# Editing a minibinder against PrgE

The target is the type III secretion system protein PrgE from Lactococcus.

Target sequence: MGSYKKHEGVREKKEHKMFAEGVHEGTIKFVKLTKSSSGSDMMSLLVEGKEGEGAFYNLAFSPDNIEASEDFMNYILSSIEDNGVEIPDLDFGYNKDTAQFLKDKAVYIRIKQTTYKGKIDGKIEAFLNQEEFDDEEWDEELD

Starting binder sequence: MSEQERRYVRFVREARRILRAKARREGLSESELRRVEAYLKWYMAEEAGSPDLDARVDPKTAEENAEKVVALMFEVFEELR

Computed backbone of the complex, before any changes:
């Protein structure tokens, strides 16, 4: 064996990256009750993947979109339930109890990538139940 | 490039500048700075597709909005330390 060469310094890892397009397992790491730029109540979620990925998901609770906001919340909750969590009888919505519940919960997500000036952005398009996740993961392997 | 795209790019650059200045004042390591910058990238990717993007990047309020975004990114960093 030749002479030892010490690798000095910390090797730079690409610890933080965008999600690739497709379906992923993730964890809701952070939830904040805030306001959108237009002043609507907004819940901001950070979802992290297993390999250093992350993405925010901003859910607005506006009077004009109350039915859509309820649908999106139910998609998140269904994803959590299918990850093995019993959904409690809470008033799910724009409130602290909801934010506290969502934190640290495992979810399934679909990522859509967009390209902007040669850079790839990965956005959460949807939260998935287990059937959707399994079907789309299977289909991705065929490609 | 559209006007919205120019405002978006300017906004992200301003937010990053504010973020890096705050990181220096608080003594973040290089690793910690990269982590907070990753949060900013992820957050702005979500904002890029938002119907509220024009309000976020409006030049009249851009600095104030950028300060708010940066404050949120540090809130995430502090909670997940």
């Amino acid at each position: 064996m030749g002479s030892y060469k010490k690798h000095e310094g910390v090797r730079e890892k690409k610890e933080h990256k965008m999600f690739a397009e497709g379906v992923h397992e993730g964890t809701i790491k952070f939830v904040k009750l805030t306001k959108s730029s237009s002043g609507s109540d907004m819940m901001s979620l950070l979802v992290e993947g297993k390999e250093g990925e992350g993405a925010f998901y901003n859910l607005a609770f506006s009077p004009d979109n109350i039915e859509a906001s309820e649908d999106f919340m139910n998609y998140i909750l269904s994803s959590i339930e299918d990850n093995g969590v019993e959904i409690p009888d809470l008033d799910f919505g724009y409130n602290k109890d909801t934010a506290q519940f969502l934190k640290d919960k495992a979810v399934y997500i679909r990522i859509k990538q967009t390209t902007y000036k040669g850079k790839i952005d990965g956005k959460i398009e949807a939260f998935l139940n287990q059937e959707e996740f399994d079907d789309e993961e299977w289909d991705e392997e065929l490609d | 490039m559209s006007e919205q795209e120019r405002r978006y790019v300017r906004f992200v650059r301003e937010a990053r500048r504010i973020l890096r200045a705050k990181a220096r004042r608080e003594g973040l390591s290089e690793s910690e700075l990269r982590r907070v910058e990753a949060y900013l990238k992820w957050y702005m990717a979500e904002e890029a597709g938002s119907p509220d993007l024009d309000a976020r990047v409006d030049p009249k309020t851009a600095e104030e909005n950028a300060e708010k975004v940066v404050a949120l990114m540090f809130e995430v960093f502090e909670e997940l330390r």

Every structure here, and every gain, loss or lack of change, is a computational estimate rather than a measurement.

## 1. What does W42N + Y43M + A55Q do to the starting design?

W42N + Y43M + A55Q is predicted to be highly damaging relative to the starting design, which remains the baseline. There, binder W42 on helix 2 lies among target residues including M18, L46 and F56, and hydrogen-bonds to the target backbone at K17 and G54. Binder Y43 also meets target F56, while binder A55 touches target S37. The candidate cannot be placed reliably. Losing two aromatic rings is a plausible cause, but no edit is isolated.

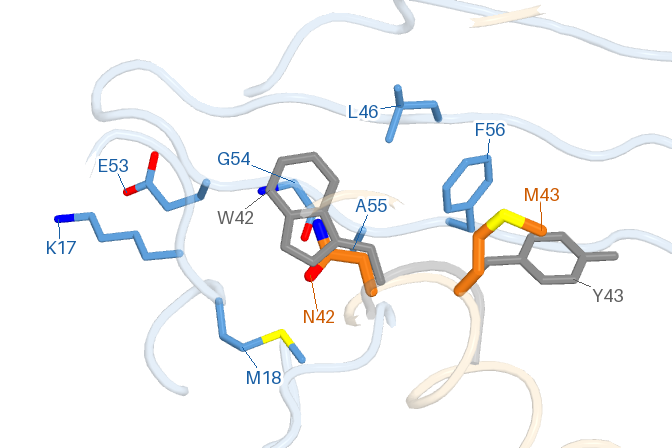
W42N and Y43M overlaid on the baseline pose near target M18, L46 and F56, with old side chains gray, new ones orange and target residues blue. In every panel, a dashed line is a polar contact in that particular model; the text counts only contacts that most of the models share.

## 2. How does L72M fare?

L72M is predicted to be neutral, and the baseline stays. On binder helix 4, leucine rests against target F30 and K32, whereas methionine keeps only K32. This position's contact with F30 therefore seems dispensable.

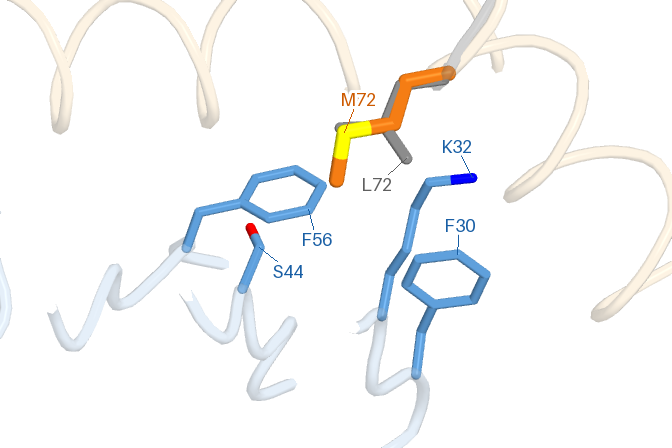
L72M beside target F30, K32, S44 and F56.

## 3. What happens with W42R?

With W42R, predicted binding is much weaker, and the edit is dropped. Arginine forms a salt bridge with target D121 and a hydrogen bond to the backbone of target H16, but gives up tryptophan's backbone bonds and its contacts with target L46 and E53 through A55. The binder shifts, and its R35, Y39 and D52 lose interactions too. A new charge pair apparently cannot replace the broad, rigid ring that seats helix 2.

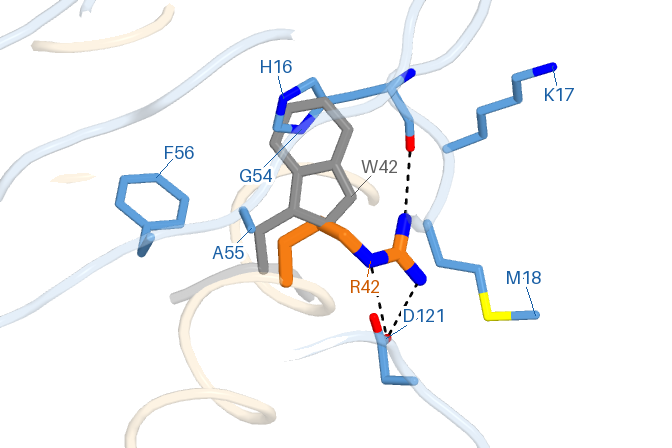
W42R among target H16, K17, M18, F56 and D121.

## 4. What is the effect of R56L + E64K + L72M?

R56L + E64K + L72M is predicted to be advantageous and becomes the baseline. On helix 3, binder L56 still touches target S37, without arginine's hydrogen bond. Binder position 64 has no lasting target contact before or after, and M72 keeps target K32 but not F30. Binder E47 also loses its hydrogen bond to target N58.

These contacts do not explain the gain. Since L72M alone makes no difference, the benefit presumably involves the other edits or the combination.

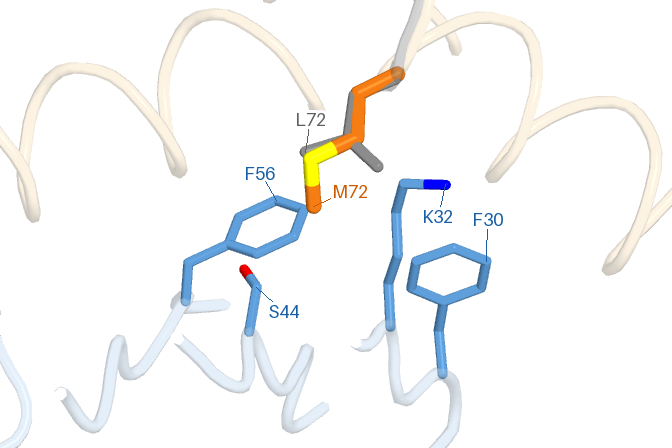
The L72M edit of this candidate, with target F30, K32, S44 and F56.

## 5. How does D52T + A55T + L80Y compare?

D52T + A55T + L80Y comes out far behind in the prediction and is set aside. Binder D52 hydrogen-bonds to target S36 and S38; threonine trades these for a backbone hydrogen bond with target S37. Binder T55 and Y80 keep their respective target partners, S37 and K29, while binder R34 ends up near the like-charged target K13. Carboxylates accept hydrogen bonds from serines well, so losing D52 may matter, though the edits cannot be separated.

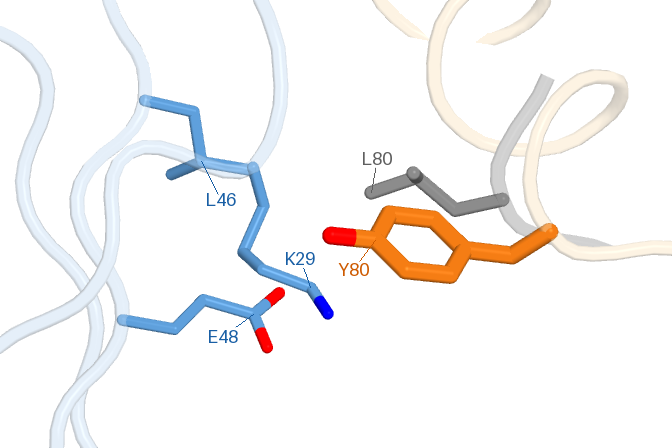
L80Y near target K29, L46 and E48.

## 6. What comes of M1W + Q4S + E46W?

M1W + Q4S + E46W is predicted to be tolerated, without displacing the baseline. Binder W1 touches target K117 as methionine does, and position 4 still lacks a steady partner. Binder W46 preserves contact with target F56, Y57 and N58, exchanging a backbone hydrogen bond with N58 for one with target K123. Elsewhere, binder Y43 gains a bond to target N58 and binder D52 loses one to target S36, so gains and losses may cancel.

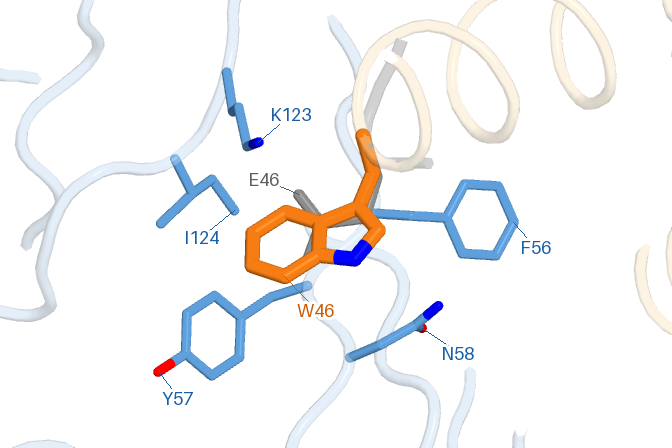
E46W alongside target F56, Y57, N58 and K123.

## 7. Does V76Y change the prediction?

V76Y leaves predicted binding about the same and is not adopted. Valine touches target F30, while tyrosine also reaches target K32, L46 and F56 and hydrogen-bonds to the target backbone at K32 and S44. Binder Y43 and E47 gain bonds to target N58 as well. There seems to be room for a ring here, yet the extra contacts bring no evident benefit.

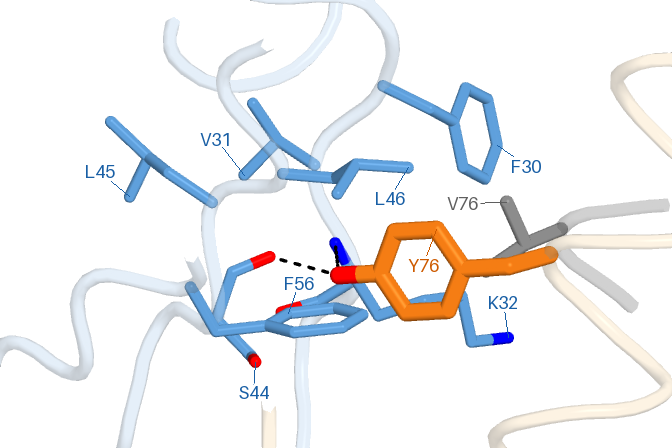
V76Y among target F30, K32, S44, L46 and F56.

## 8. What follows from E5Y + Y39Q + D52L?

E5Y + Y39Q + D52L is predicted to be strongly deleterious and is discarded. In the baseline, binder E5 lies against target Y116, binder Y39 covers target L46, and binder D52 bonds to target S36 and S38. The candidate has no dependable pose. Leucine's side chain cannot make those bonds, and glutamine offers less nonpolar surface than tyrosine, but any of the edits could contribute.

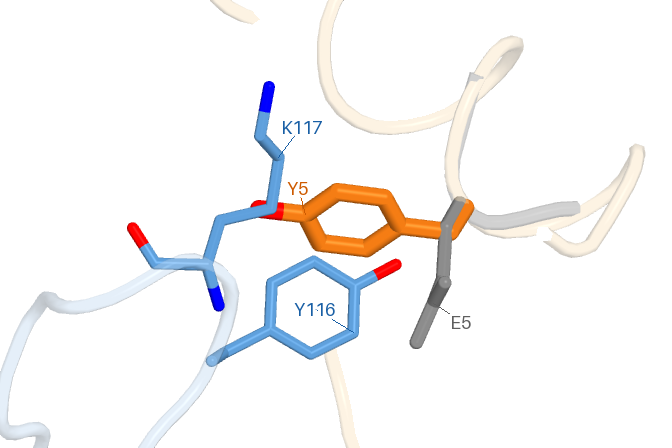
E5Y superimposed on the baseline pose beside target Y116 and K117.

## 9. Where does Y8L + Y43K + M73I land?

Y8L + Y43K + M73I falls far behind the baseline in the prediction. Before the edits, binder Y8 contacts target Y116, and binder Y43 and M73 both lean on target F56. Afterward, the binder's placement is uncertain. A charge and a branched side chain beside that phenylalanine may spoil a hydrophobic patch, although Y8L could also be responsible.

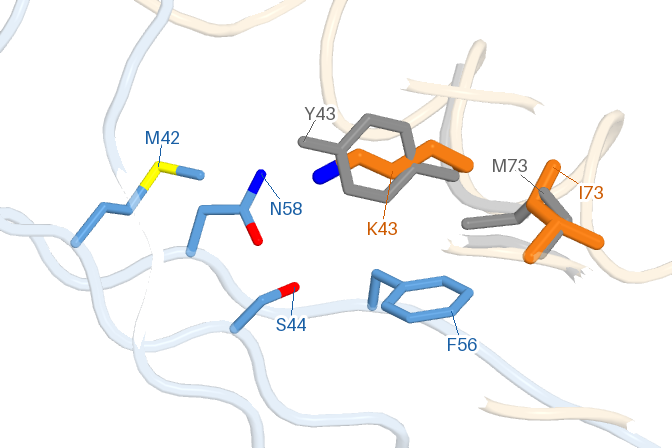
Y43K and M73I laid onto the baseline pose near target M42, S44, F56 and N58.

## 10. What does A45Y do?

A45Y is predicted to be neutral, so alanine stays. Tyrosine retains the contact with target D121 and adds target M18, while binder E46 gains a salt bridge to target K123. This spot on helix 2 appears to accept bulk without needing it.

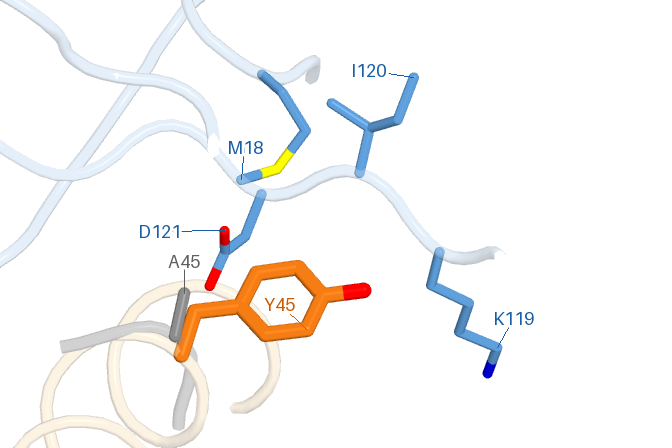
A45Y next to target M18, K119 and D121.

## 11. How does E79H turn out?

Predicted binding is weaker with E79H, and glutamate is retained. Both side chains touch target F30, but histidine makes a hydrogen bond to target K103 where glutamate makes a salt bridge. Histidine is mostly uncharged at neutral pH, suggesting that the negative charge is what this lysine favors.

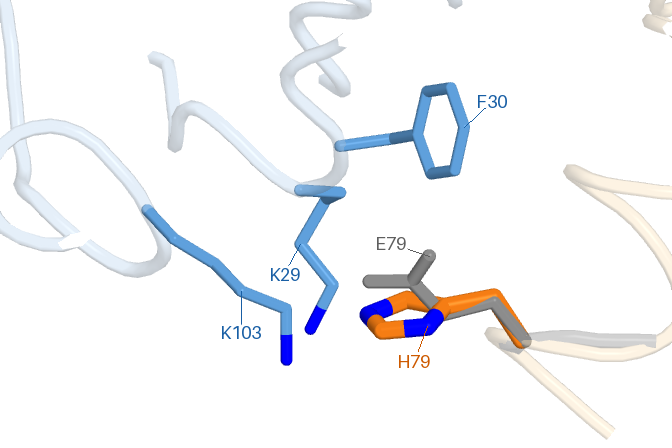
E79H with target K29, F30 and K103.

## 12. What is the result of E75W?

E75W is predicted to be severely damaging and is not kept. Binder E75 forms a salt bridge with target K32. Tryptophan lies against target F30 and K32 but cannot pair with the charge. The added nonpolar contact seems a poor exchange for that attraction.

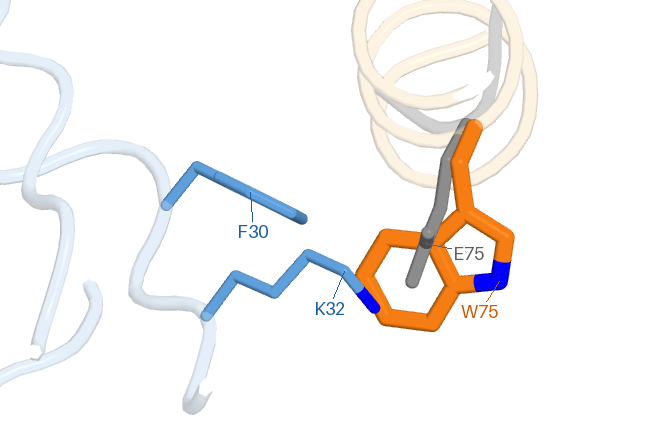
E75W beside target F30 and K32.

## 13. How does the design respond to M73Y?

M73Y makes predicted binding much weaker, so methionine remains. Binder M73 sits against target F56, and the tyrosine candidate yields no trustworthy arrangement of the complex. A flexible methionine may fit a space that a rigid ring with a polar tip cannot.

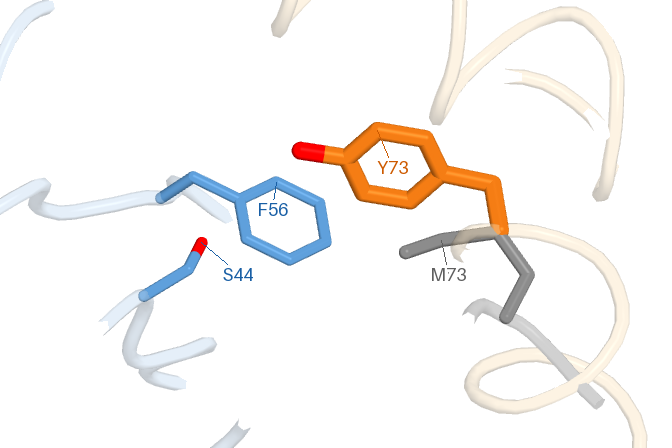
M73Y near target S44 and F56.

## 14. What about M72I?

M72I comes out behind in the prediction and is dropped. Both residues touch target K32, so the contacts do not account for the difference. Leucine and methionine perform alike here, which suggests a matter of shape: isoleucine branches next to the backbone and may sit less comfortably in helix 4.

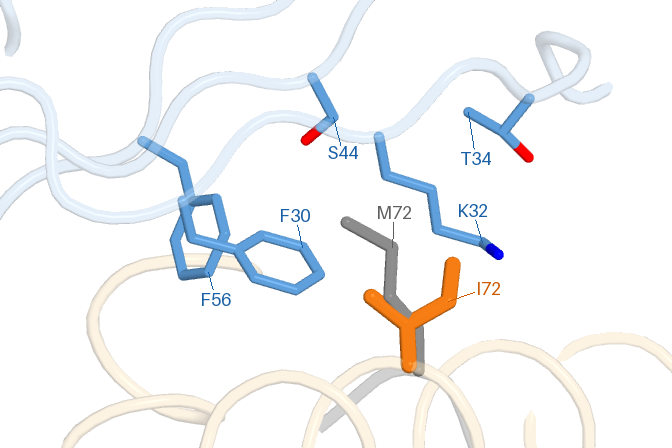
M72I with target F30, K32, T34, S44 and F56.

## 15. Does A38S make a difference?

A38S is predicted to be tolerated, with no gain to carry forward. Serine rests against target H16 just as alanine does. Either small side chain appears sufficient at this point on helix 2.

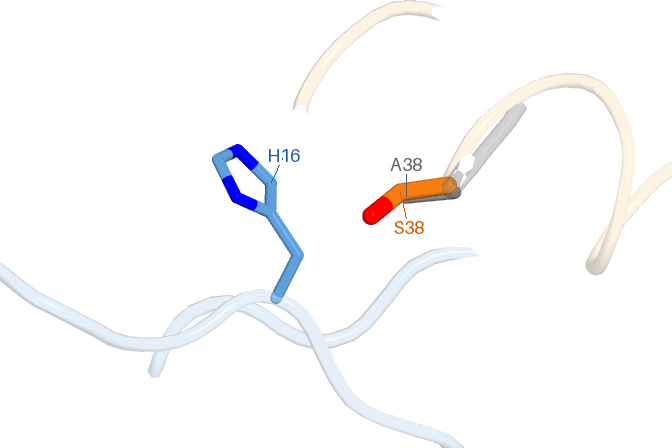
A38S next to target H16.

## 16. How does R34Y + E46I + V76E perform?

For R34Y + E46I + V76E, predicted binding is far weaker, and the baseline holds. Binder R34 only grazes target E15 and H16, binder E46 bonds to the backbone of target N58, and binder V76 contacts target F30. The candidate's pose is too uncertain to read. Positions 46 and 76 accept aromatic residues in other candidates, so branching at 46 or charge at 76 might be the trouble, but neither is tested alone.

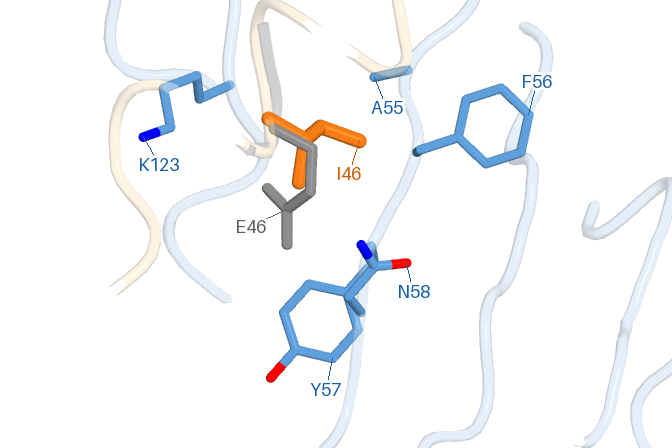
E46I overlaid on the baseline pose by target F56, Y57, N58 and K123.

## 17. What happens under D52L + L56N + V76K?

D52L + L56N + V76K is predicted to be highly deleterious and is rejected. In the baseline, binder D52 and L56 engage the target's serines from S36 to S38, while binder V76 meets target F30. No reliable pose emerges for the candidate. Removing aspartate's hydrogen bonds and placing a charge beside phenylalanine are both plausible costs, with their shares unknown.

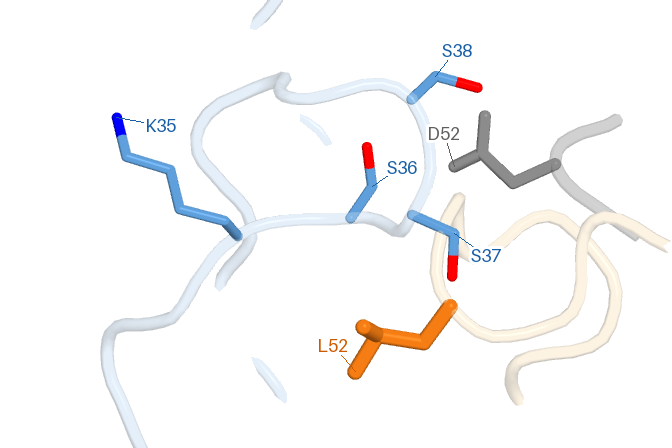
D52L superimposed on the baseline pose near target S36, S37 and S38.

## 18. What does K41E bring about?

K41E is predicted to be beneficial, and this candidate becomes the baseline. On helix 2, glutamate preserves lysine's contact with target M18 and adds a salt bridge to target K119. Reversing the charge probably helps by offering that target lysine a complementary partner without sacrificing packing.

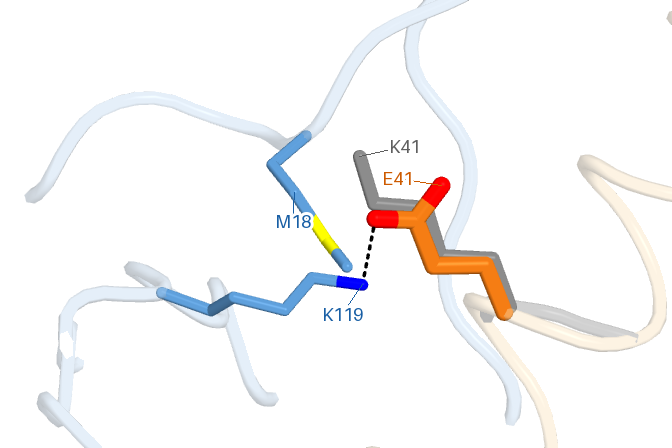
K41E with target M18 and K119.

## 19. How does E5D + E47S + E79D fare?

E5D + E47S + E79D comes out level in the prediction and is not adopted. Binder D5 hydrogen-bonds to target Y116 in place of glutamate's packing, and binder position 47 still only brushes target N58. Binder D52 trades its bond to target S36 for one to the backbone of target S37. Binder D79 keeps the salt bridge to target K103, consistent with charge mattering more than length there.

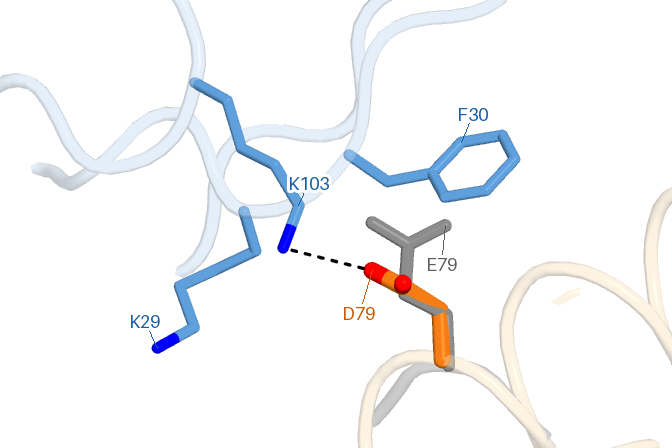
E79D beside target K29, F30 and K103.

## Which design is best, and what does PrgE want from a binder?

The best design carries K41E + R56L + E64K + L72M, from candidates 4 and 18. Its predicted binding is much stronger than the starting design's, and its interface is modelled with confidence.

Final binder sequence: MSEQERRYVRFVREARRILRAKARREGLSESELRRVEAYLEWYMAEEAGSPDLDALVDPKTAEKNAEKVVAMMFEVFEELR

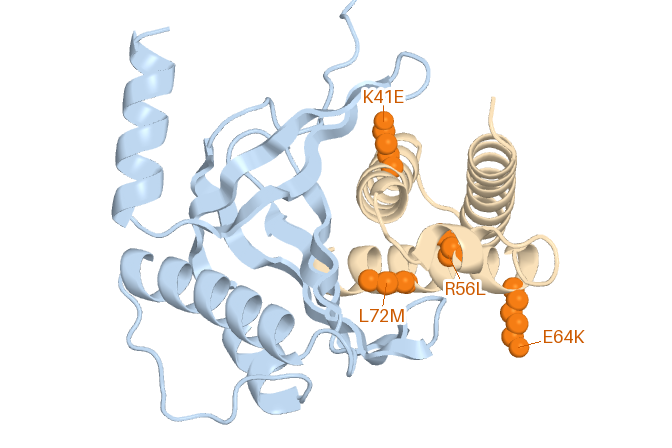
The whole final complex, with the target pale blue, the binder pale orange and side chains that differ from the start as orange spheres.

The predictions favor an aromatic and hydrophobic core. Binder W42 spreads across target M18, L46 and F56 while bonding to the target backbone, and flexible M73 joins it on F56. Binder Y39 and Y43 flank this core, and binder D52 bonds to target S36 and S38, although the evidence for these three comes only from combined edits.

Around the core, the predictions favor acidic side chains facing target lysines: binder E41 with K119, E75 with K32, and E79 or possibly D79 with K103. Binder position 72 suits leucine or methionine, and 38 accepts alanine or serine. Positions 45 and 76 take tyrosine without benefit, as 46 takes tryptophan in a combined edit.

They disfavor arginine at binder position 42, tyrosine at 73, isoleucine at 72, and giving up the negative charge at 75 or 79. Charged residues at 43 or 76 are also suspect, though never isolated. Across these candidates, a well-fitting core and complementary charges count for more in the prediction than additional contacts alone.